Side-chain replacements in a minibinder against ribosomal protein bL17

The starting design was a 69-residue minibinder whose two helices, joined by a loop, lay against a helical surface of bL17, a protein of the bacterial large ribosomal subunit.

Target sequence: MSRHRINGRKLGRNTNQRKALFKGLLNSLIIQEELKTTQTKAKAVQRLFDQLVTKAKPSTVHARRLLHAFLGNKNSVNKLVDDLIKRFGQRQSGFTRVTKLGLRRGDNAQIVKLELVDKSTPDSKQTQETTKSPKETTKNPKN

Starting binder sequence: SLLEYLQENLAEVKGLLPYYEKKDAEYEEKNKNDPDEDFYFMQAYMHTFMANTLKMPIREYEAQIKAVQ

A model of the two together, with the target as the first chain:
Amino acid sequence: MSRHRINGRKLGRNTNQRKALFKGLLNSLIIQEELKTTQTKAKAVQRLFDQLVTKAKPSTVHARRLLHAFLGNKNSVNKLVDDLIKRFGQRQSGFTRVTKLGLRRGDNAQIVKLELVDKSTPDSKQTQETTKSPKETTKNPKN
Amino acid sequence: SLLEYLQENLAEVKGLLPYYEKKDAEYEEKNKNDPDEDFYFMQAYMHTFMANTLKMPIREYEAQIKAVQ
């Protein structure tokens, strides 16, 4: 039985399900700020997310264009560039954490929660930091 | 001015393209050598896609600059 593994193009680029899986996981991580998946996939997503953050930091028109072309979701790009980059501030690595949730029935794959380290924590420190948030627009909130 | 805007964007995109082409080639080779590593697979795909995404704006900026001159 021949799996047709012709150089480079066939295995790495034409597996549409694999591309769709990881793009979906990345979009979900950006929008929901957490996801559940296998440990193996989470490690890859974690590294990929770090690369997306790095590409988003310049906040240029071309950075947004590239991110939008890849992610295919304008809301994800806007959140990454306009919100998440600012929340991470000076952090240069370690944007996510992984929490083991147990083994999946059937194949015993280790399931994990992958979440942003600066995910909103409603009743802890996040509200204290709002007085120091950079102005994102020229609006003046009197509140 | 419009001409300065177009020239600046062309220069920026032309400066970005070699980086993404280089990364595409690097991750293509890594993916070839370790096809089951999801990180290499997705990095190769991402950089190919981003490099290709930069090529059309280059052609468009060049055409617009010619039309303004």
């Amino acid at each position: 039985m021949s799996r047709h593994r012709i150089n480079g193009r066939k295995l790495g680029r034409n597996t549409n399900q694999r591309k769709a899986l990881f793009k979906g996981l990345l979009n979900s991580l950006i929008i929901q700020e957490e996801l559940k998946t296998t440990q193996t996939k989470a490690k890859a997503v974690q590294r990929l997310f770090d690369q997306l953050v790095t590409k988003a930091k310049p906040s240029t028109v071309h950075a947004r264009r590239l991110l939008h072309a890849f992610l295919g979701n304008k809301n994800s790009v806007n959140k990454l560039v306009d919100d998440l980059i600012k929340r991470f501030g000076q952090r240069q690595s370690g944007f996510t954490r992984v929490t083991k949730l147990g083994l999946r029935r059937g194949d015993n794959a280790q399931i994990v929660k992958l979440e942003l380290v600066d995910k909103s924590t409603p009743d802890s420190k996040q509200t204290q930091e709002t007085t120091k948030s950079p102005k994102e627009t020229t609006k003046n909130p009197k509140n | 001015s419009l001409l300065e805007y177009l020239q600046e964007n062309l220069a920026e995109v032309k400066g970005l393209l070699p980086y993404y082409e280089k990364k595409d080639a690097e991750y293509e080779e890594k993916n070839k050598n370790d096809p089951d590593e999801d990180f290499y697979f997705m990095q190769a795909y991402m950089h190919t896609f981003m490099a290709n995404t930069l090529k059309m704006p280059i052609r468009e900026y060049e055409a617009q600059i010619k039309a303004v001159q």

The binder's second helix supplied most of the interface, running from target R18 across F22, L48 and F70 to L66 and H62. Its first helix reached target K55, H62 and L66, and its loop backbone hydrogen-bonded to target R18. All structures and all gains or losses in binding were computational predictions, untested by experiment. Each candidate carried one replacement and was compared with the incumbent, the best design up to that point.

K32E, in the first helix, was predicted to leave binding about the same. Neither lysine nor glutamate made steady contact with the target, which probably explained why reversing the charge mattered so little. The starting design remained the incumbent.

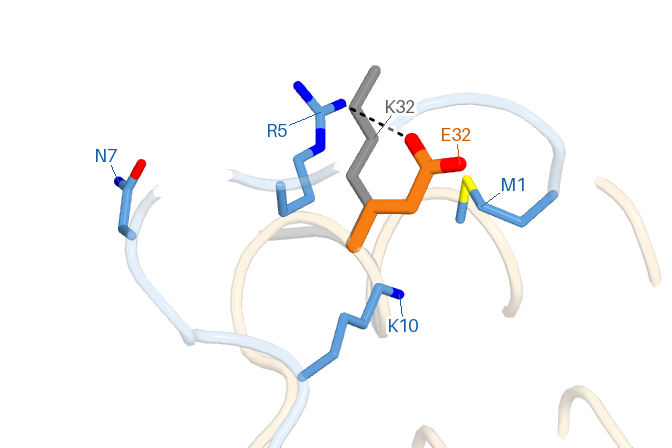
K32E, with the old side chain in gray, the new one in orange, and target M1, R5, N7 and K10 in blue. Throughout, dashed lines are the polar contacts of just the one model drawn; only those that persist from model to model count as bonds in the text.

Q43S, in the second helix, was predicted to improve binding greatly. Glutamine had rested against target L48, whereas serine hydrogen-bonded to target Q51. Binder Y27 also gained a hydrogen bond to that glutamine, binder M46 packed against it, and binder F39 reached target A44. The smaller side chain may have let its neighbors settle around Q51, a reminder that removing bulk can add contacts. This candidate became the incumbent.

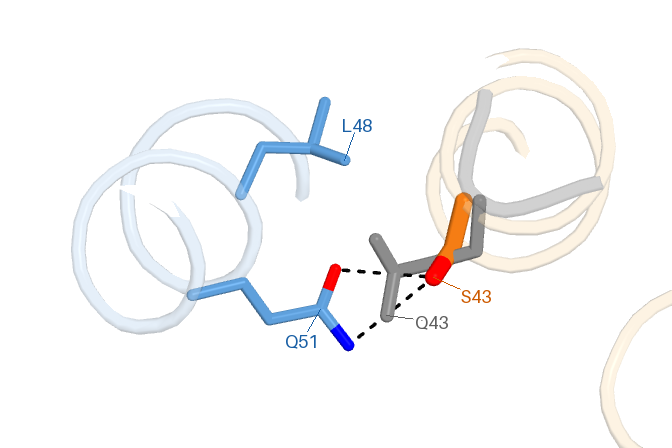
Q43S with target L48 and Q51.

M50F was predicted to impair binding and was set aside. In the middle of the second helix, methionine had touched target K55, L66 and L67. Phenylalanine kept the first two but missed L67, and binder M46 lost its contact with target K55. A flexible chain apparently fitted this hydrophobic site better than a rigid ring.

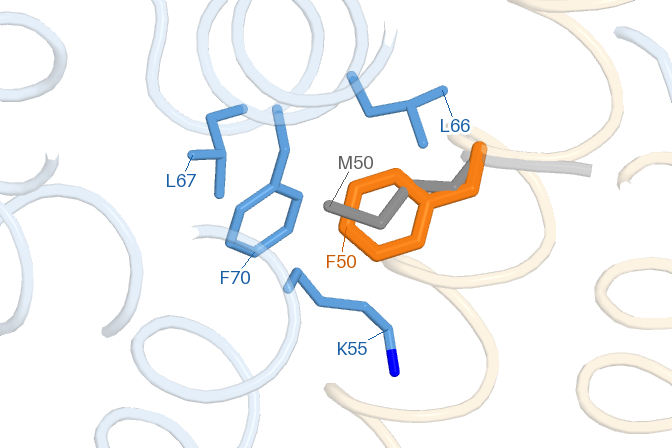
M50F among target K55, L66, L67 and F70.

For E12Y, predicted binding was essentially unchanged, and the incumbent stayed. Glutamate and tyrosine both lay against target H62 from the first helix, so the aromatic ring brought no new partner.

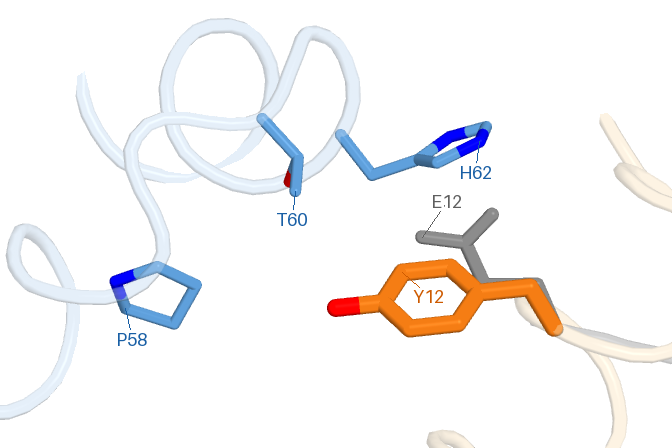
E12Y beside target P58, T60 and H62.

The replacement F41D, early in the second helix, was predicted to impair binding. Phenylalanine had packed against target R18 and K19. Aspartate formed a salt bridge with R18, and binder E37 gained another with target R47, but the backbones of binder P35 and D36 lost their hydrogen bonds to R18. The new charge pairs seemingly could not make up for the lost packing and loop bonds, so phenylalanine stayed. Arginine and lysine have long hydrocarbon stems, and covering them can be worth more than matching their charge.

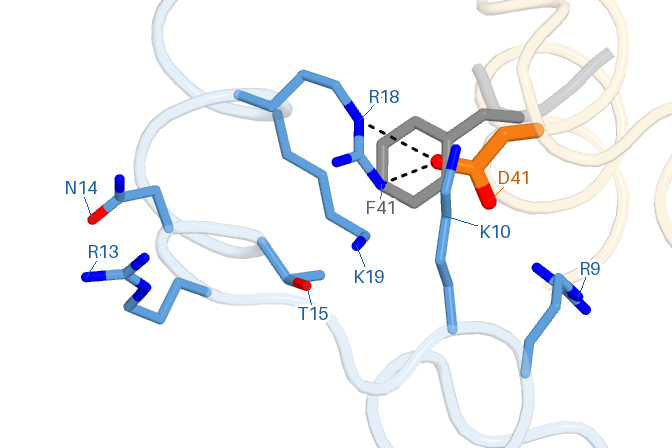
F41D with nearby target residues including T15, R18 and K19.

H47W was predicted to impair binding severely and was rejected. Histidine in the second helix had both packed against target K55 and hydrogen-bonded to it, while tryptophan kept only the packing. Histidine has a ring nitrogen that can accept a hydrogen bond from lysine, but tryptophan's can only donate. That difference, perhaps with the added bulk, was a likely cause.

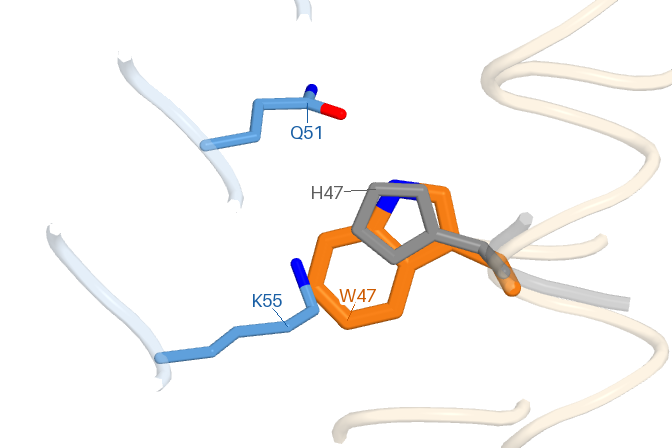
H47W with target Q51 and K55.

With Y20W, the prediction was again impaired binding, and tyrosine was retained. Both rings reached from the first helix to target K55 and L66. Elsewhere, binder E12 gained contact with target T60, while binder T53 lost target A69. The larger ring may have disturbed the seating of the helices, though its own contacts offered no explanation.

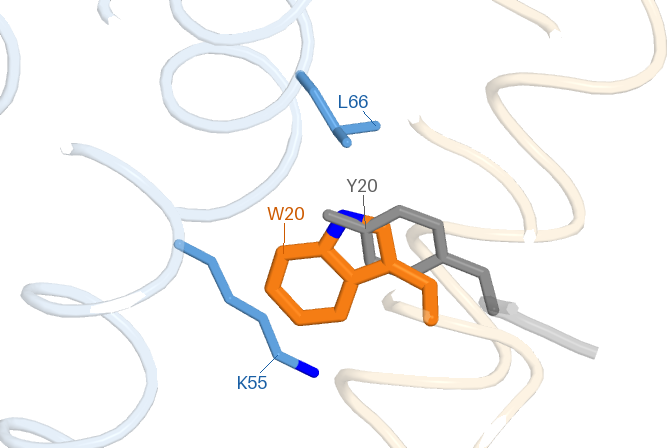
Y20W against target K55 and L66.

Y20S, at the same position, was also predicted to impair binding. The serine residue hydrogen-bonded to target K55 through both backbone and side chain, but the ring's packing was gone and the binder shifted. Binder E12 and L16 gained contacts around target T60 and H62, while binder Y27 and D36 lost their hydrogen bonds to target Q51 and R18, and binder M42 left target F70. Together, the two replacements suggested that tyrosine was well sized to support the whole pose, and it stayed.

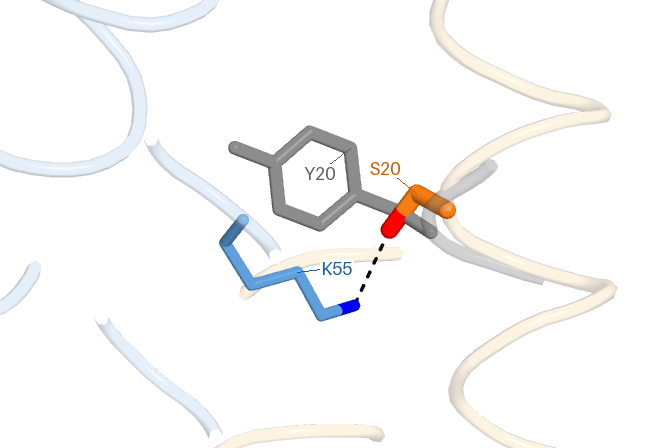
Y20S near target K55, with the old binder laid onto the new pose.

P57M, late in the second helix, was predicted to improve binding. Proline had only grazed target R65, whereas methionine lay against target H62, R65 and L66. Binder E60 gained a salt bridge to R65, although binder T53 lost contact with that arginine. The longer side chain probably filled unused space, and removing proline, which lacks the backbone hydrogen that helices use for bonding, may also have helped. This candidate, carrying Q43S and P57M, became the incumbent.

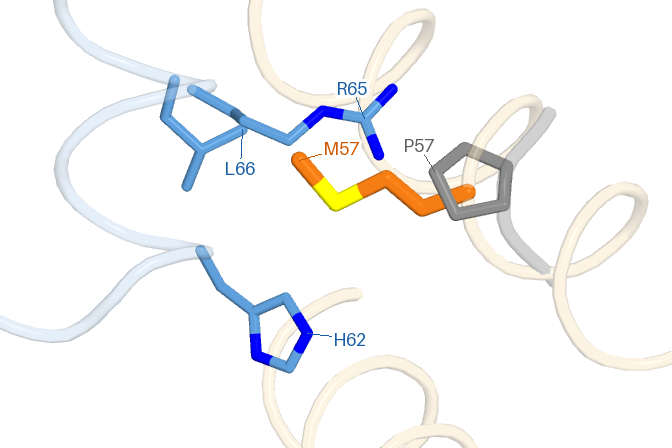
P57M with target H62, R65 and L66.

K14Q made no appreciable difference to predicted binding and was not kept. Neither residue at this first-helix position engaged the target steadily, so removing the charge broke no lasting interface contact.

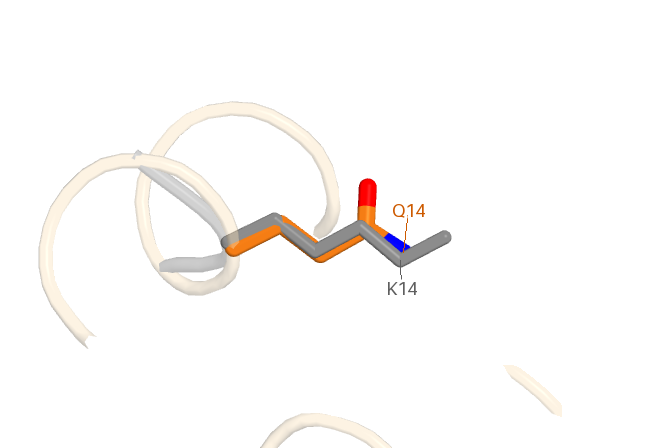
K14Q, with no target residue close enough to draw.

Predicted binding also held level with T48R, leaving the incumbent in place. Although it belonged to the main binding helix, this position had no steady target partner as threonine or arginine. Binder M50 gained contact with target F70, without evident benefit.

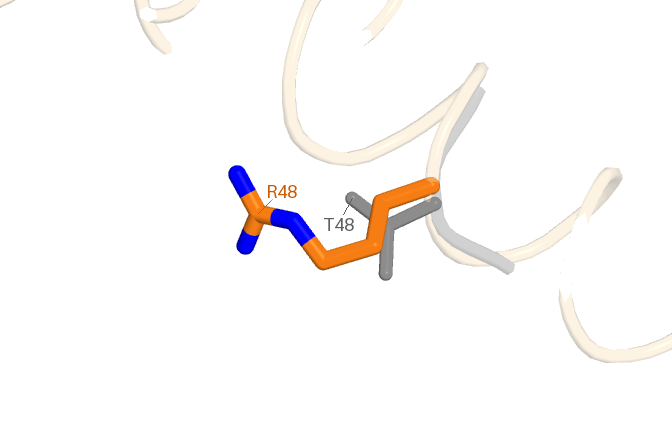
T48R, with no target residue within drawing range.

M42Y was predicted to impair binding and was dropped. From the second helix, methionine had nestled among target K19, F22, L48 and F70. Tyrosine exchanged the F70 contact for one with target R18 and hydrogen-bonded to the target backbone at R18 and K19. Meanwhile, binder P35 and D36 lost their backbone bonds to R18. The stiff, polar-tipped ring appeared to win its hydrogen bonds at the expense of the surrounding fit.

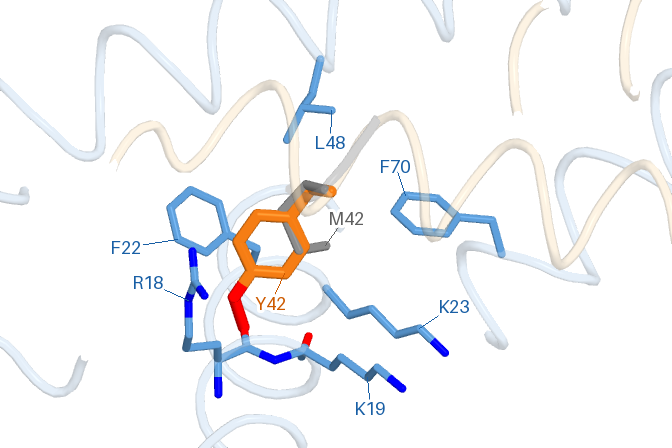
M42Y among target R18, K19, F22, K23, L48 and F70.

In the loop, E37D was predicted to have little effect on binding, and glutamate stayed. It had only brushed target R18, and aspartate brushed target R18 and R47. Shortening the side chain preserved the charge without creating a firm interaction.

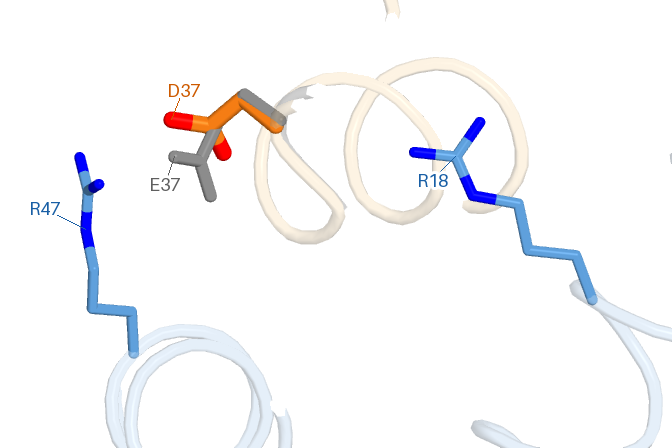
E37D near target R18 and R47.

The F39I candidate was predicted to bind about as well as the incumbent and did not displace it. Near the start of the second helix, phenylalanine had covered target A44, R47, L48 and Q51. Isoleucine retained only R47 and L48, suggesting that a smaller hydrophobic group supplied the packing that mattered.

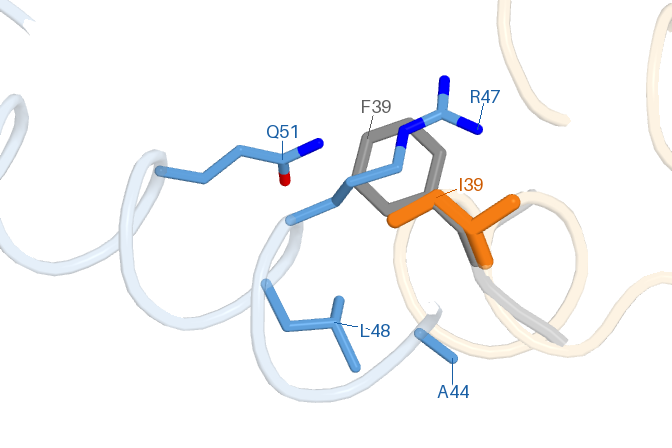
F39I with target A44, R47, L48 and Q51.

E12L was predicted neither to improve nor to impair binding noticeably, and was not adopted. In this incumbent, glutamate both touched target H62 and hydrogen-bonded to it. Leucine kept only the packing, and binder Y61 lost its packing on the same histidine. As with tyrosine earlier, the position did not seem to need an acid.

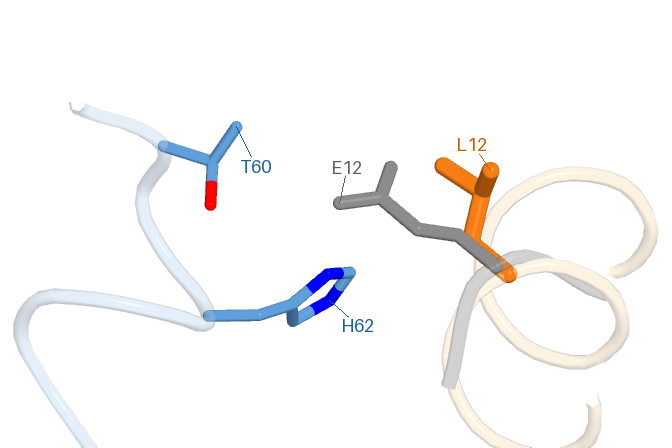
E12L beside target T60 and H62.

Next door, V13A left predicted binding much as it was, so valine remained. It had rested on target H62, which alanine scarcely reached. That contact apparently contributed little by itself.

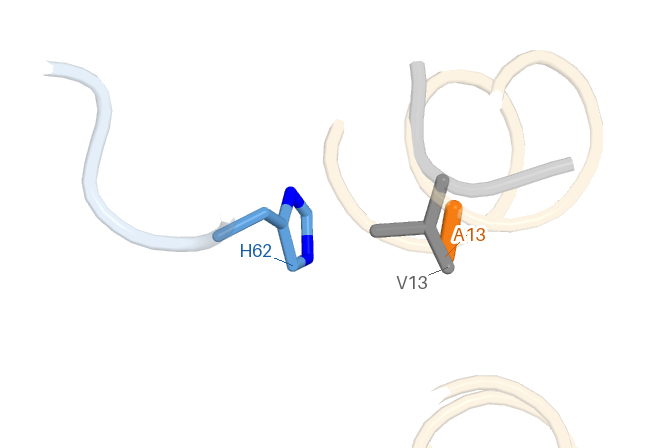
V13A with target H62.

D36N was neutral for predicted binding and was not carried forward. This loop residue hydrogen-bonded to target R18 through its backbone, and asparagine preserved that bond, which plausibly made the side-chain charge dispensable.

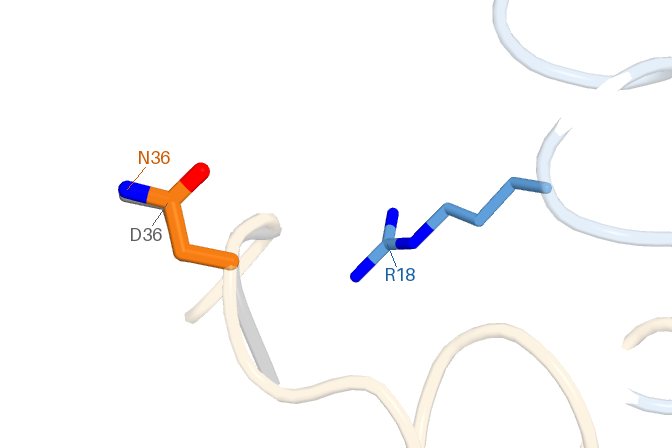
D36N next to target R18.

Little change in binding was predicted for L54V, and the incumbent stood. Both leucine and the shorter valine reached target L66 from the second helix. Binder Y19 gained a hydrogen bond to target K55 while binder M46 lost target L52, changes that may have offset each other.

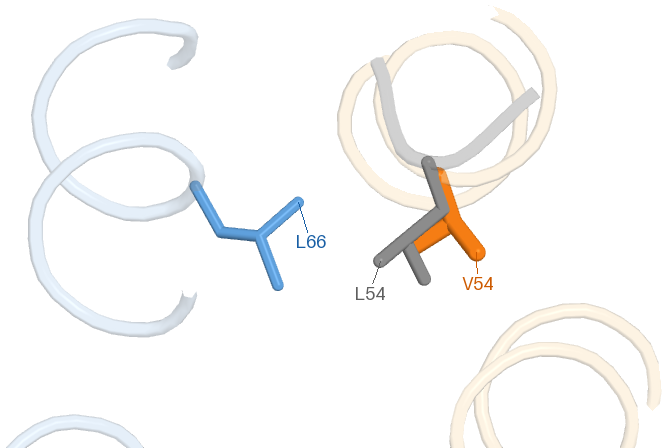
L54V against target L66.

D38Y, at the start of the second helix, was predicted to leave binding about the same and was not retained. Aspartate had formed a salt bridge with target R18 and touched target F22. Tyrosine instead spread over target R18, F22, T40 and K41, while binder P35 and D36 lost their backbone bonds to R18. Broader packing may have compensated, so losing those loop bonds did not always carry a net cost.

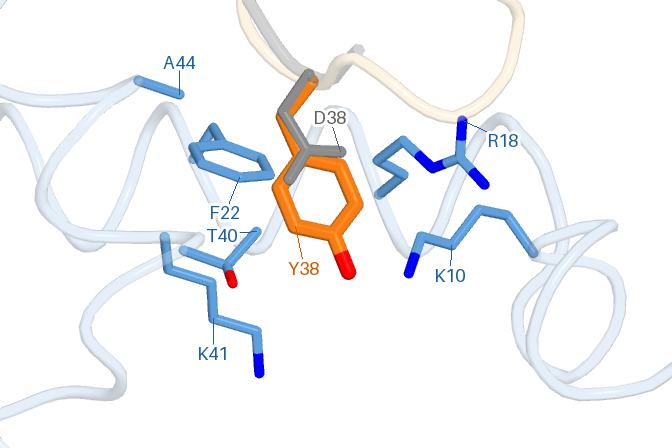
D38Y with target K10, R18, F22, T40, K41 and A44.

The best design overall carried Q43S and P57M. It was predicted to bind far better than the start, and its interface was modelled with confidence.

Final binder sequence: SLLEYLQENLAEVKGLLPYYEKKDAEYEEKNKNDPDEDFYFMSAYMHTFMANTLKMMIREYEAQIKAVQ

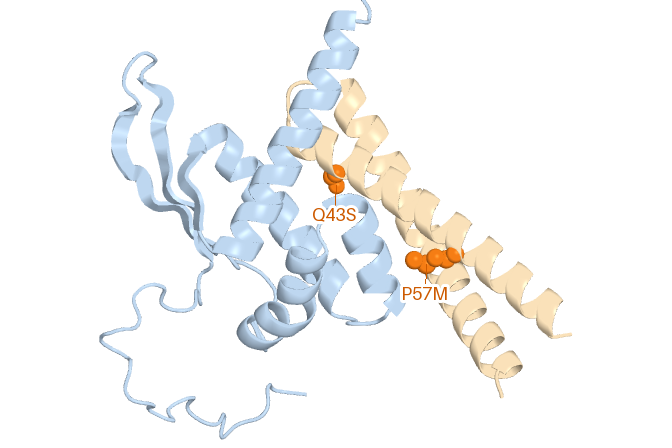
The final complex, with the target in pale blue, the binder in pale orange, and the Q43S and P57M side chains as orange spheres.

Against this surface of bL17, the predictions favored a helix of well-fitted hydrophobic side chains with a few precisely placed polar ones. They preferred a small hydrogen-bonding serine at binder position 43, facing target Q51, and histidine at 47, bonding to target K55. Flexible methionines suited binder positions 42, 50 and 57, along the stretch from target F22 and F70 to L66 and H62. Aromatic packing was favored from binder Y20, over target K55 and L66, and from binder F41, over target R18 and K19. Binder positions 39 and 54 accepted smaller hydrophobic residues, while the replacements tried at 12, 13, 14, 32, 36, 37, 38 and 48 made little difference.

The predictions argued against putting rings at binder positions 42 and 50, making position 20 larger or much smaller, and trading the ring at 41 for a salt bridge. Above all, they disfavored replacing binder H47 with a bulky ring unable to accept the hydrogen bond from target K55.